# Editing a minibinder against an AraC effector-binding domain

The target is an AraC effector-binding domain-containing protein: MEAKMIQRQGMLLVGMACDVTLKDVQKRVTINLAEHFMARKSEINNVINTREVFGLSTDPEDYNPDSDKFEYFIGIEVSSITEMPLDMVYREVPKNEYIVFTFKGPAENAGKVHNYLYTTWLKRNEYRLSGLFNIEVYDERFKGPEVEDSYTDIYFPIVKK

The starting design is an 84-residue minibinder: MEEFFSEEEAFFLFMFLVSRLLRFLYRYRERARAGGGSLSERERDEFRRAMRSEIRTLRSLLSRSGSSPAMLRALRALRSYVDD

Predicted structure:
């Protein structure tokens, strides 16, 4: 599995978010949100990165036996917030170092990346995770969530032990 | 009202749930390490209950989907992580 370390500056993102469960992911709630966002992307002002779209998944800070929810956010990078389009929100991602994996194929293959990260990469390297989120980055290589000849990058925030 | 899973859906849910469990196990260990190697008894009990519940769900999904090589590898990886 291809992996690389990247330092990335802080980002200000405008997009759409929802809280989702495992059942919601199965019913393609996150894919539908992303489609709605892409249809309205042109409403966003002050865009500074037209090449990349960011899918931000954030886990709750507290472990809870009943916790089945995480936040899914899809958005694009802007230089500043002036006026927000209806039903859109912003998220701020701090400056971080990341371990980045690239996977080929449908979105379902992301689970293999997560498995490799926890069972292999973190055990073999002198790093730990520095945040409760991951970022899927879609660029021109991404052809859709169900396309086999499609590439997606997943960023995990890290810090040296 | 009950949802029935196809084999493909069960495979997806199984793999997704394994990644969630690995993430929670990682956070549990990091909390113990950061807190000077100690978690409260309540925190430990909550963790154990969550793990039992999720393992039961994984077994159900495995029986519905059949045992593909990818699923068996993921389950072995999870067990190894728990034992470590």
């Amino acid at each position: 599995m291809e992996a690389k370390m990247i330092q990335r500056q802080g980002m200000l993102l405008v997009g759409m978010a929802c809280d989702v469960t495992l059942k919601d992911v199965q019913k393609r709630v996150t894919i539908n949100l992303a489609e709605h966002f892409m249809a309205r992307k042109s409403e966003i002002n002050n865009v500074i990165n037209t090449r990349e779209v960011f899918g931000l998944s954030t886990d709750p800070e507290d472990y809870n036996p009943d916790s089945d929810k995480f936040e899914y956010f899809i958005g694009i990078e802007v230089s500043s917030i002036t006026e927000m389009p209806l039903d859109m929100v912003y998220r701020e991602v701090p400056k971080n170092e990341y371990i980045v994996f690239t996977f080929k194929g449908p979105a379902e293959n992301a689970g293999k990346v997560h498995n490799y990260l926890y069972t292999t990469w973190l055990k073999r390297n002198e790093y730990r995770l520095s945040g409760l989120f991951n970022i899927e980055v879609y660029d021109e290589r991404f052809k859709g969530p169900e396309v086999e000849d499609s590439y997606t990058d997943i960023y995990f925030p890290i810090v040296k032990k | 009202m009950e949802e029935f899973f196809s084999e493909e859906e069960a495979f997806f849910l199984f793999m997704f749930l394994v990644s969630r469990l690995l993430r929670f196990l990682y956070r549990y260990r990091e909390r113990a390490r950061a807190g000077g190697g100690s978690l409260s008894e309540r925190e430990r009990d909550e963790f154990r209950r969550a793990m039992r519940s999720e393992i039961r769900t994984l077994r159900s999904l495995l029986s519905r989907s059949g045992s593909s090589p990818a699923m068996l590898r993921a389950l072995r990886a999870l067990r190894s992580y728990v034992d470590d």

The target's site includes helical surfaces around Leu22 to Gln26 and Glu108 to Lys123, an acidic loop from Asp59 to Asp66, and strand residues such as Phe70, Arg128 and Leu129. The binder lays its first helix across this site, with some help from its second and third.

All structures and binding effects described here are computed, not measured in a laboratory. Each variant is built on, and compared with, the best design so far, called the working design.

## 1. F47L

F47L is predicted to improve binding. Neither phenylalanine nor leucine at this position in the binder's second helix keeps contact with the target, so any benefit is probably indirect. Elsewhere, binder Met15 and Leu17 gain packing while other contacts lapse. The edit enters the working design.

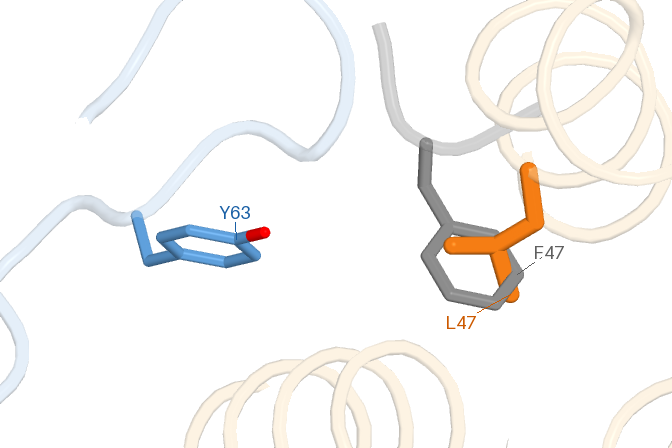
F47L near target Tyr63, with the old side chain gray, the new one orange and target residues blue. Only one of the repeated predictions is pictured each time, with dashes for its possible hydrogen bonds; only those that persist from model to model count as bonds in the text.

## 2. R20Y

With R20Y, the predicted effect is strongly negative. Arg20, in the binder's first helix, forms a salt bridge with target Asp59 and rests against Tyr63 and Phe70. The variant has no reliable pose, plausibly because tyrosine replaces a flexible, positive side chain with a rigid, neutral ring. Arg20 stays.

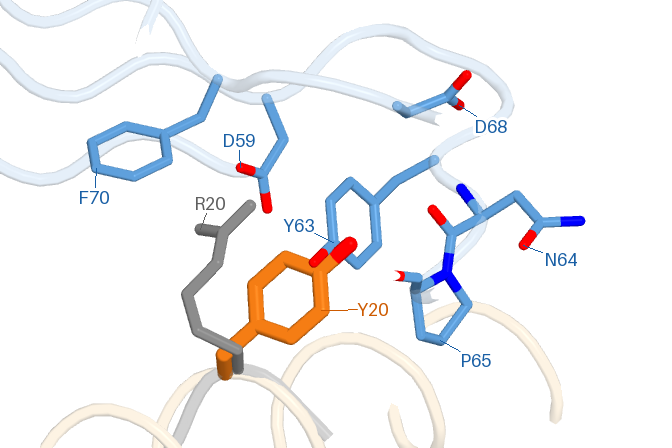
R20Y laid onto the earlier pose, near target Asp59, Tyr63 and Phe70.

## 3. F24W + Y26K

This pair is predicted to bind far more weakly. In the first helix, binder Phe24 lies against target Pro65, while binder Tyr26 nestles among target Tyr118, Leu122 and Leu129 and hydrogen-bonds to the Leu129 backbone. The variant cannot be placed with confidence. Tryptophan's bulk or lysine's charge beside a hydrophobic patch could be responsible, and both edits are dropped.

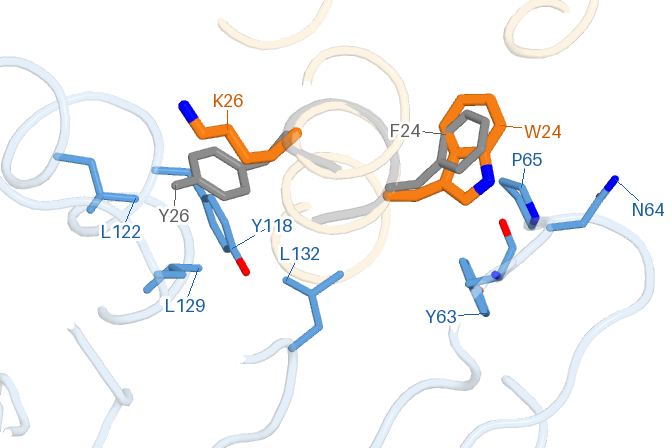
F24W + Y26K laid onto the earlier pose, near target Pro65, Tyr118, Leu122 and Leu129.

## 4. E8R + E54N

Together, E8R + E54N are predicted to bind more tightly. Binder Glu8, early in the first helix, only grazes target Glu108, whereas arginine forms a salt bridge with it. In the second helix, Asn54 removes a negative charge beside target Asp66, keeps the hydrogen bond to its backbone and adds one to target Asn64.

Both edits suit an acidic surface, though their contributions cannot be separated. Both are carried forward.

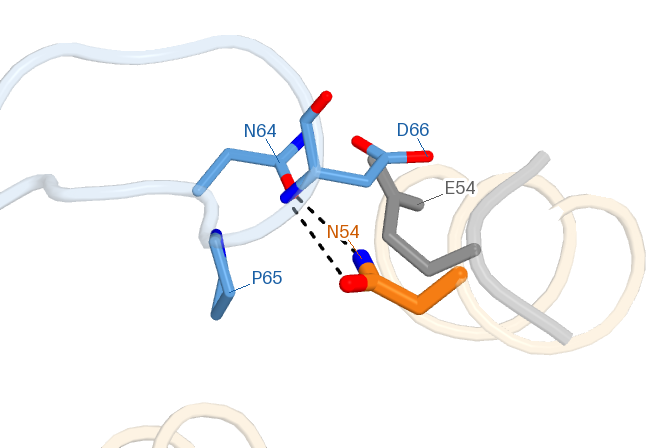
E54N beside target Asn64, Pro65 and Asp66.

## 5. E3N + F24Y

E3N + F24Y is predicted to impair binding. Position 3, in the binder's opening loop, has no lasting contact before or after, and Tyr24 covers target Tyr63, Asn64 and Pro65 as phenylalanine did. Binder Arg31 loses its hydrogen bond to the target's Glu61 backbone, but the edited residues' own contacts do not explain the result. Neither edit is kept.

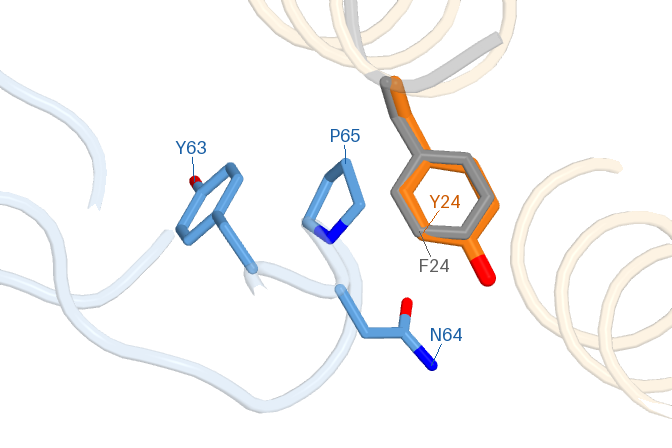
F24Y beside target Tyr63, Asn64 and Pro65.

## 6. F24I + R27E

The predicted effect of F24I + R27E is strongly negative. Binder Ile24 retains only target Pro65. One helical turn along, binder Arg27 had hydrogen-bonded to the backbone of target Pro60, Glu61 and Tyr63; glutamate loses these bonds and merely brushes target Leu132. Putting a negative charge by the acidic loop is a likely cost, although it is not tested alone. The pair is discarded.

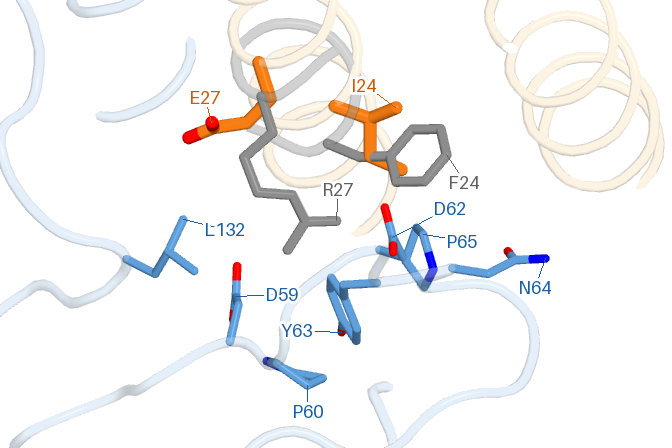
F24I + R27E near target Pro60, Asp62, Tyr63, Pro65 and Leu132.

## 7. T57S

The T57S variant is predicted to bind more weakly. Thr57, in the binder's second helix, both packs against target Asp66 and hydrogen-bonds to it. Serine keeps a hydroxyl yet holds neither contact, suggesting that threonine's methyl group helps position the side chain. Thr57 stays.

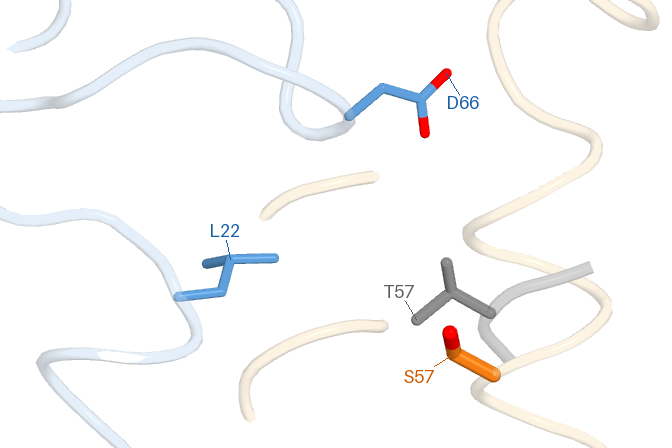
T57S near target Leu22 and Asp66.

## 8. R31L

R31L is predicted to impair binding severely. From the first helix, binder Arg31 makes a salt bridge with target Asp62 and a hydrogen bond to the Glu61 backbone. Leucine can supply neither, which may be why no dependable pose emerges. The working design keeps arginine.

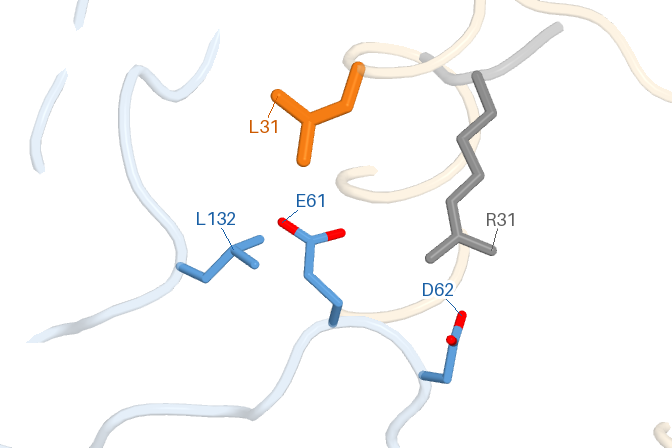
R31L laid onto the earlier pose, near target Glu61, Asp62 and Leu132.

## 9. E3Y + F5H

For E3Y + F5H, the predicted effect is negative. Both edits lie in the binder's opening loop. Position 3 still has no stable partner, and His5 gives up the packing that Phe5 had against target Gln26. Binder Leu13 and Leu17 also lose contacts, so the cost may extend into the helix. Neither edit is adopted.

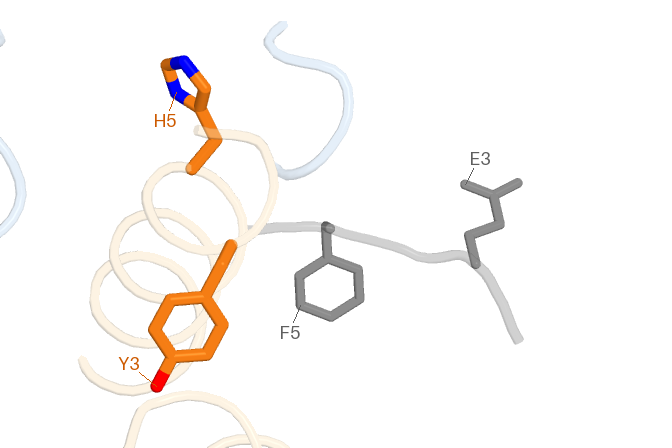
E3Y + F5H with the old binder laid onto the new pose and no target residue close enough to draw.

## 10. Y26A

Y26A is predicted to bind much more weakly. Alanine removes the binder's ring from target Tyr118, Leu122 and Leu129, along with the hydroxyl that can bond to the Leu129 backbone. The variant has no reliable pose. As this is a lone edit, it points to Tyr26 as an anchor, and tyrosine stays.

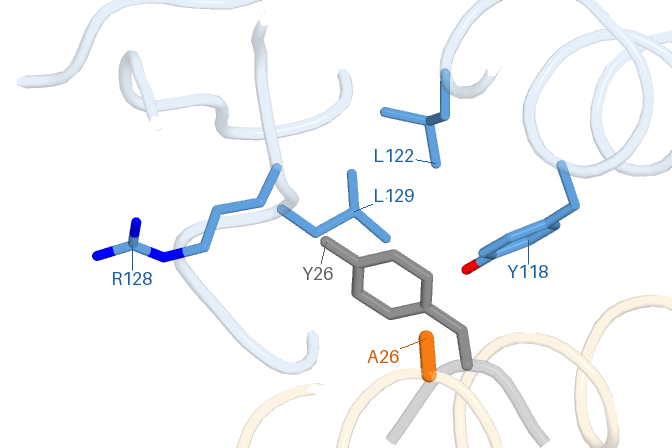
Y26A near target Tyr118, Leu122, Arg128 and Leu129.

## 11. M15D + S19M

This first-helix pair has a strongly negative predicted effect. Binder Met15 grazes target Asn115, while its aspartate replacement grazes Glu108 and Gly111. Binder Met19 lies against target His114 as serine did, and binder Arg31 loses its salt bridge to target Asp62. Added negative charge near Glu108 or crowding at His114 could contribute, but the contacts do not settle it. Both edits are dropped.

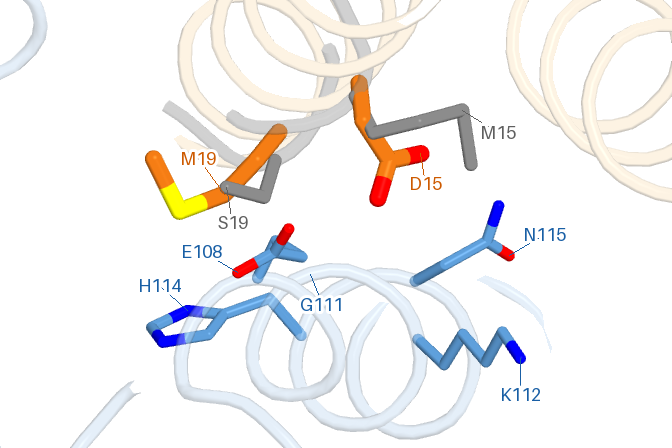
M15D + S19M near target Glu108, Gly111, His114 and Asn115.

## 12. F5L + R8A

F5L + R8A is predicted to impair binding greatly. Binder Leu5 scarcely reaches target Gln26, where phenylalanine packed, and Ala8 gives up the salt bridge to target Glu108. Shortening both side chains probably loosens this end of the binder, though neither can be blamed alone. Phe5 and Arg8 remain.

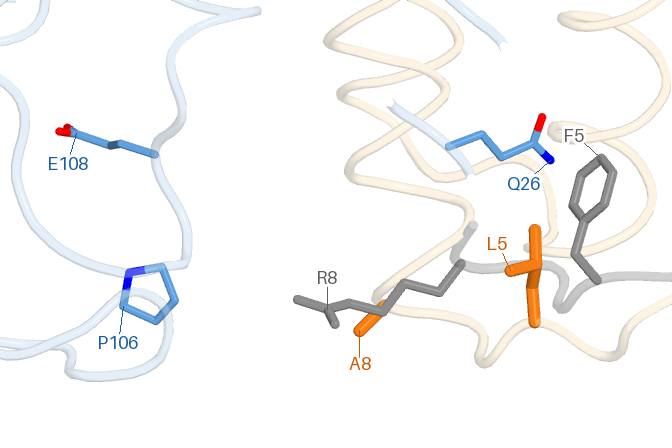
F5L + R8A near target Gln26, Pro106 and Glu108.

## 13. R33D

With R33D, the binder is predicted to bind far more weakly. Its first-helix Arg33 rests against target Arg128 despite their like charges. Aspartate might seem a natural partner, but it makes no lasting contact. It may be too short to reach, or may disturb the binder's own helix. Arg33 stays, a reminder that neighbouring like charges need not be a defect.

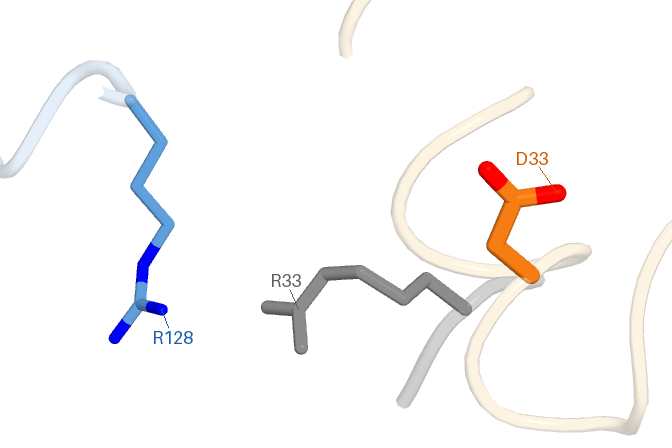
R33D near target Arg128.

## 14. Y26A + A50N

Combining Y26A with A50N gives a strongly negative predicted effect. Binder Ala50, in the second helix, had only slight contact with target Asn64, and the variant cannot be placed reliably. Losing the binder's Tyr26 was already enough to do this in variant 10, so little can be learned about Asn50. Neither edit is kept.

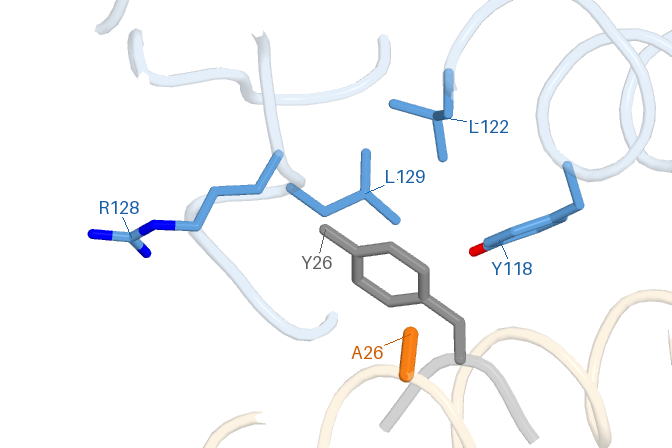
Y26A near target Tyr118, Leu122, Arg128 and Leu129.

## 15. R20K + F24M

R20K + F24M is predicted to improve binding. Binder Lys20 preserves the salt bridge to target Asp59 and the packing against Pro65 and Phe70, and it lies against Tyr63 where arginine hydrogen-bonded. Binder Met24 touches only target Pro65, giving up Tyr63 and Asn64.

Slim, flexible side chains may fit this loop more comfortably, but the contacts show no obvious gain and neither edit is isolated. Both join the working design.

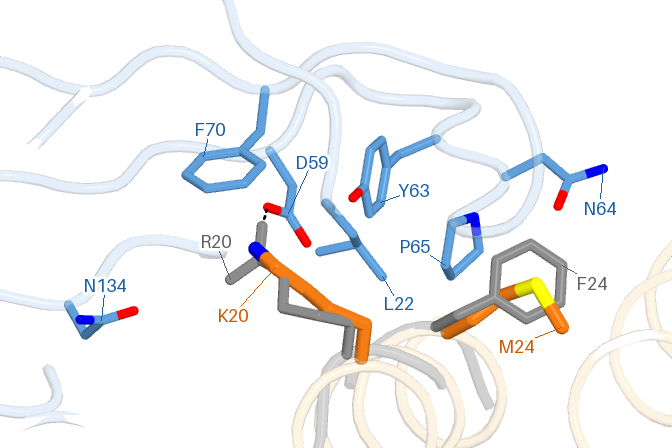
R20K + F24M near target Asp59, Tyr63, Pro65 and Phe70.

## 16. L17I + S53R

The L17I + S53R variant is predicted to bind more weakly. In the first helix, Ile17 loses most of leucine's contact with target Leu22. In the second, Arg53 trades serine's hydrogen bond to target Asp66 for a salt bridge, while binder Thr57 loses its own bond to Asp66. The new charge pair apparently does not offset the losses, and both edits are dropped.

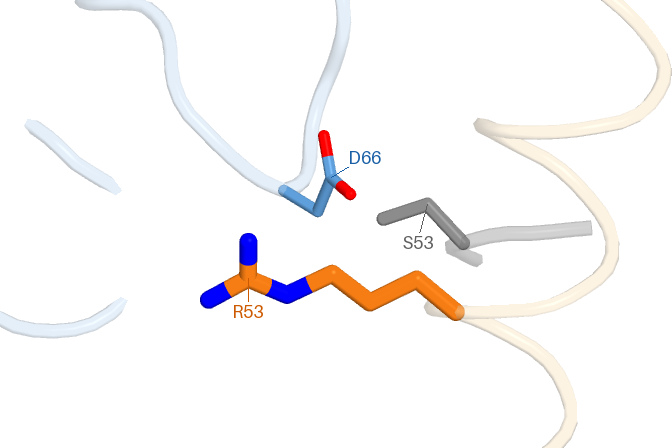
S53R beside target Asp66.

## 17. V18F + R23Q

V18F + R23Q has a negative predicted effect. In the first helix, Phe18 packs against target Asn115, which valine only brushed. Gln23, however, reduces arginine's salt bridge with target Asp59 to a hydrogen bond, and loses the bonds to target Tyr118 and Asn134 and the packing against Leu132. That thinner network is the likelier cause. Neither edit is retained.

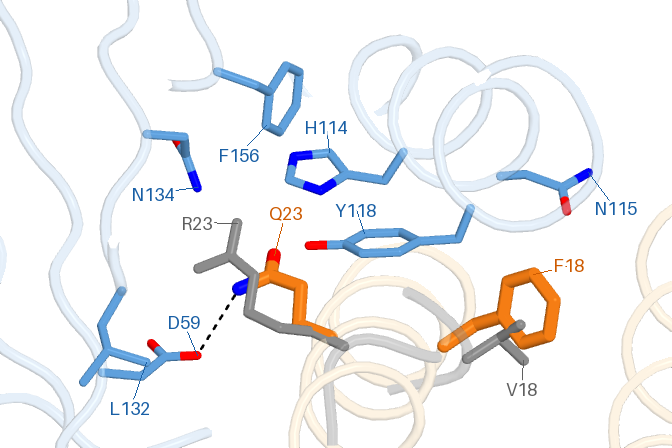
V18F + R23Q near target Asp59, Asn115, Tyr118, Leu132 and Asn134.

## 18. Y26A

Applied to the updated working design, Y26A is again predicted to impair binding severely. This time a pose is obtained: binder Ala26 still touches target Tyr118 but loses Leu122, Leu129 and the backbone hydrogen bond. Neighbouring binder Arg27 also loses contacts with the acidic loop. This supports an anchoring role for Tyr26, which stays.

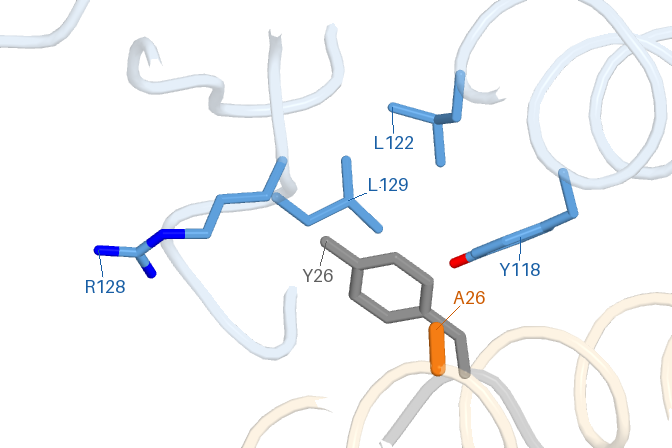
Y26A near target Tyr118, Leu122, Arg128 and Leu129.

## What this target wants from a binder

The best design is variant 15, which carries E8R + R20K + F24M + F47L + E54N. Its modelled interface is confident, and it is predicted to bind much more tightly than the start.

Its sequence is: MEEFFSEREAFFLFMFLVSKLLRMLYRYRERARAGGGSLSERERDELRRAMRSNIRTLRSLLSRSGSSPAMLRALRALRSYVDD

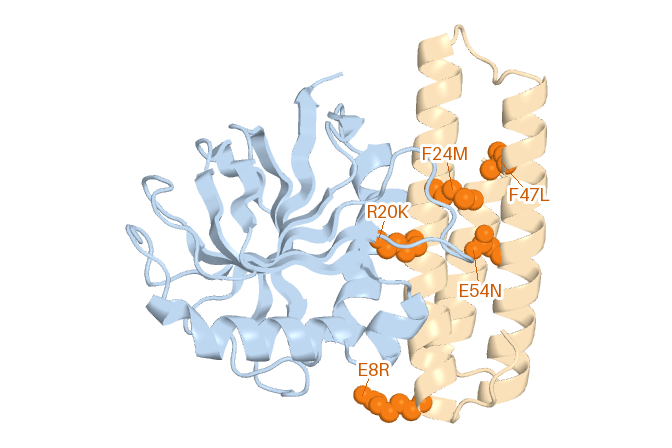
The final complex, with the target pale blue, the binder pale orange and side chains that differ from the start as orange spheres.

The predictions favor a first helix anchored by Tyr26 against target Tyr118, Leu122 and Leu129. Binder Phe12, Leu13, Phe16 and Leu17 provide hydrophobic cover around target Leu22 and Val25, although only Leu17 was edited.

Along the acidic loop, they favor long, positive side chains: binder Lys20 and Arg23 at target Asp59, and Arg27 and Arg31 around Glu61 and Asp62. Binder Arg8 likewise complements target Glu108. The evidence is clearest at positions 20 and 31, where edits were made alone. Methionine at binder position 24 is favored alongside Lys20, and the second helix meets target Asp66 with small, neutral hydrogen-bonding residues: Ser53, Asn54 and Thr57.

The predictions argue against stripping the ring from Tyr26, making position 20 or 31 neutral, trimming Thr57 and reversing the charge of Arg33. Acidic residues facing the target's acidic patches also look unfavorable, while a new salt bridge alone does not ensure tighter predicted binding.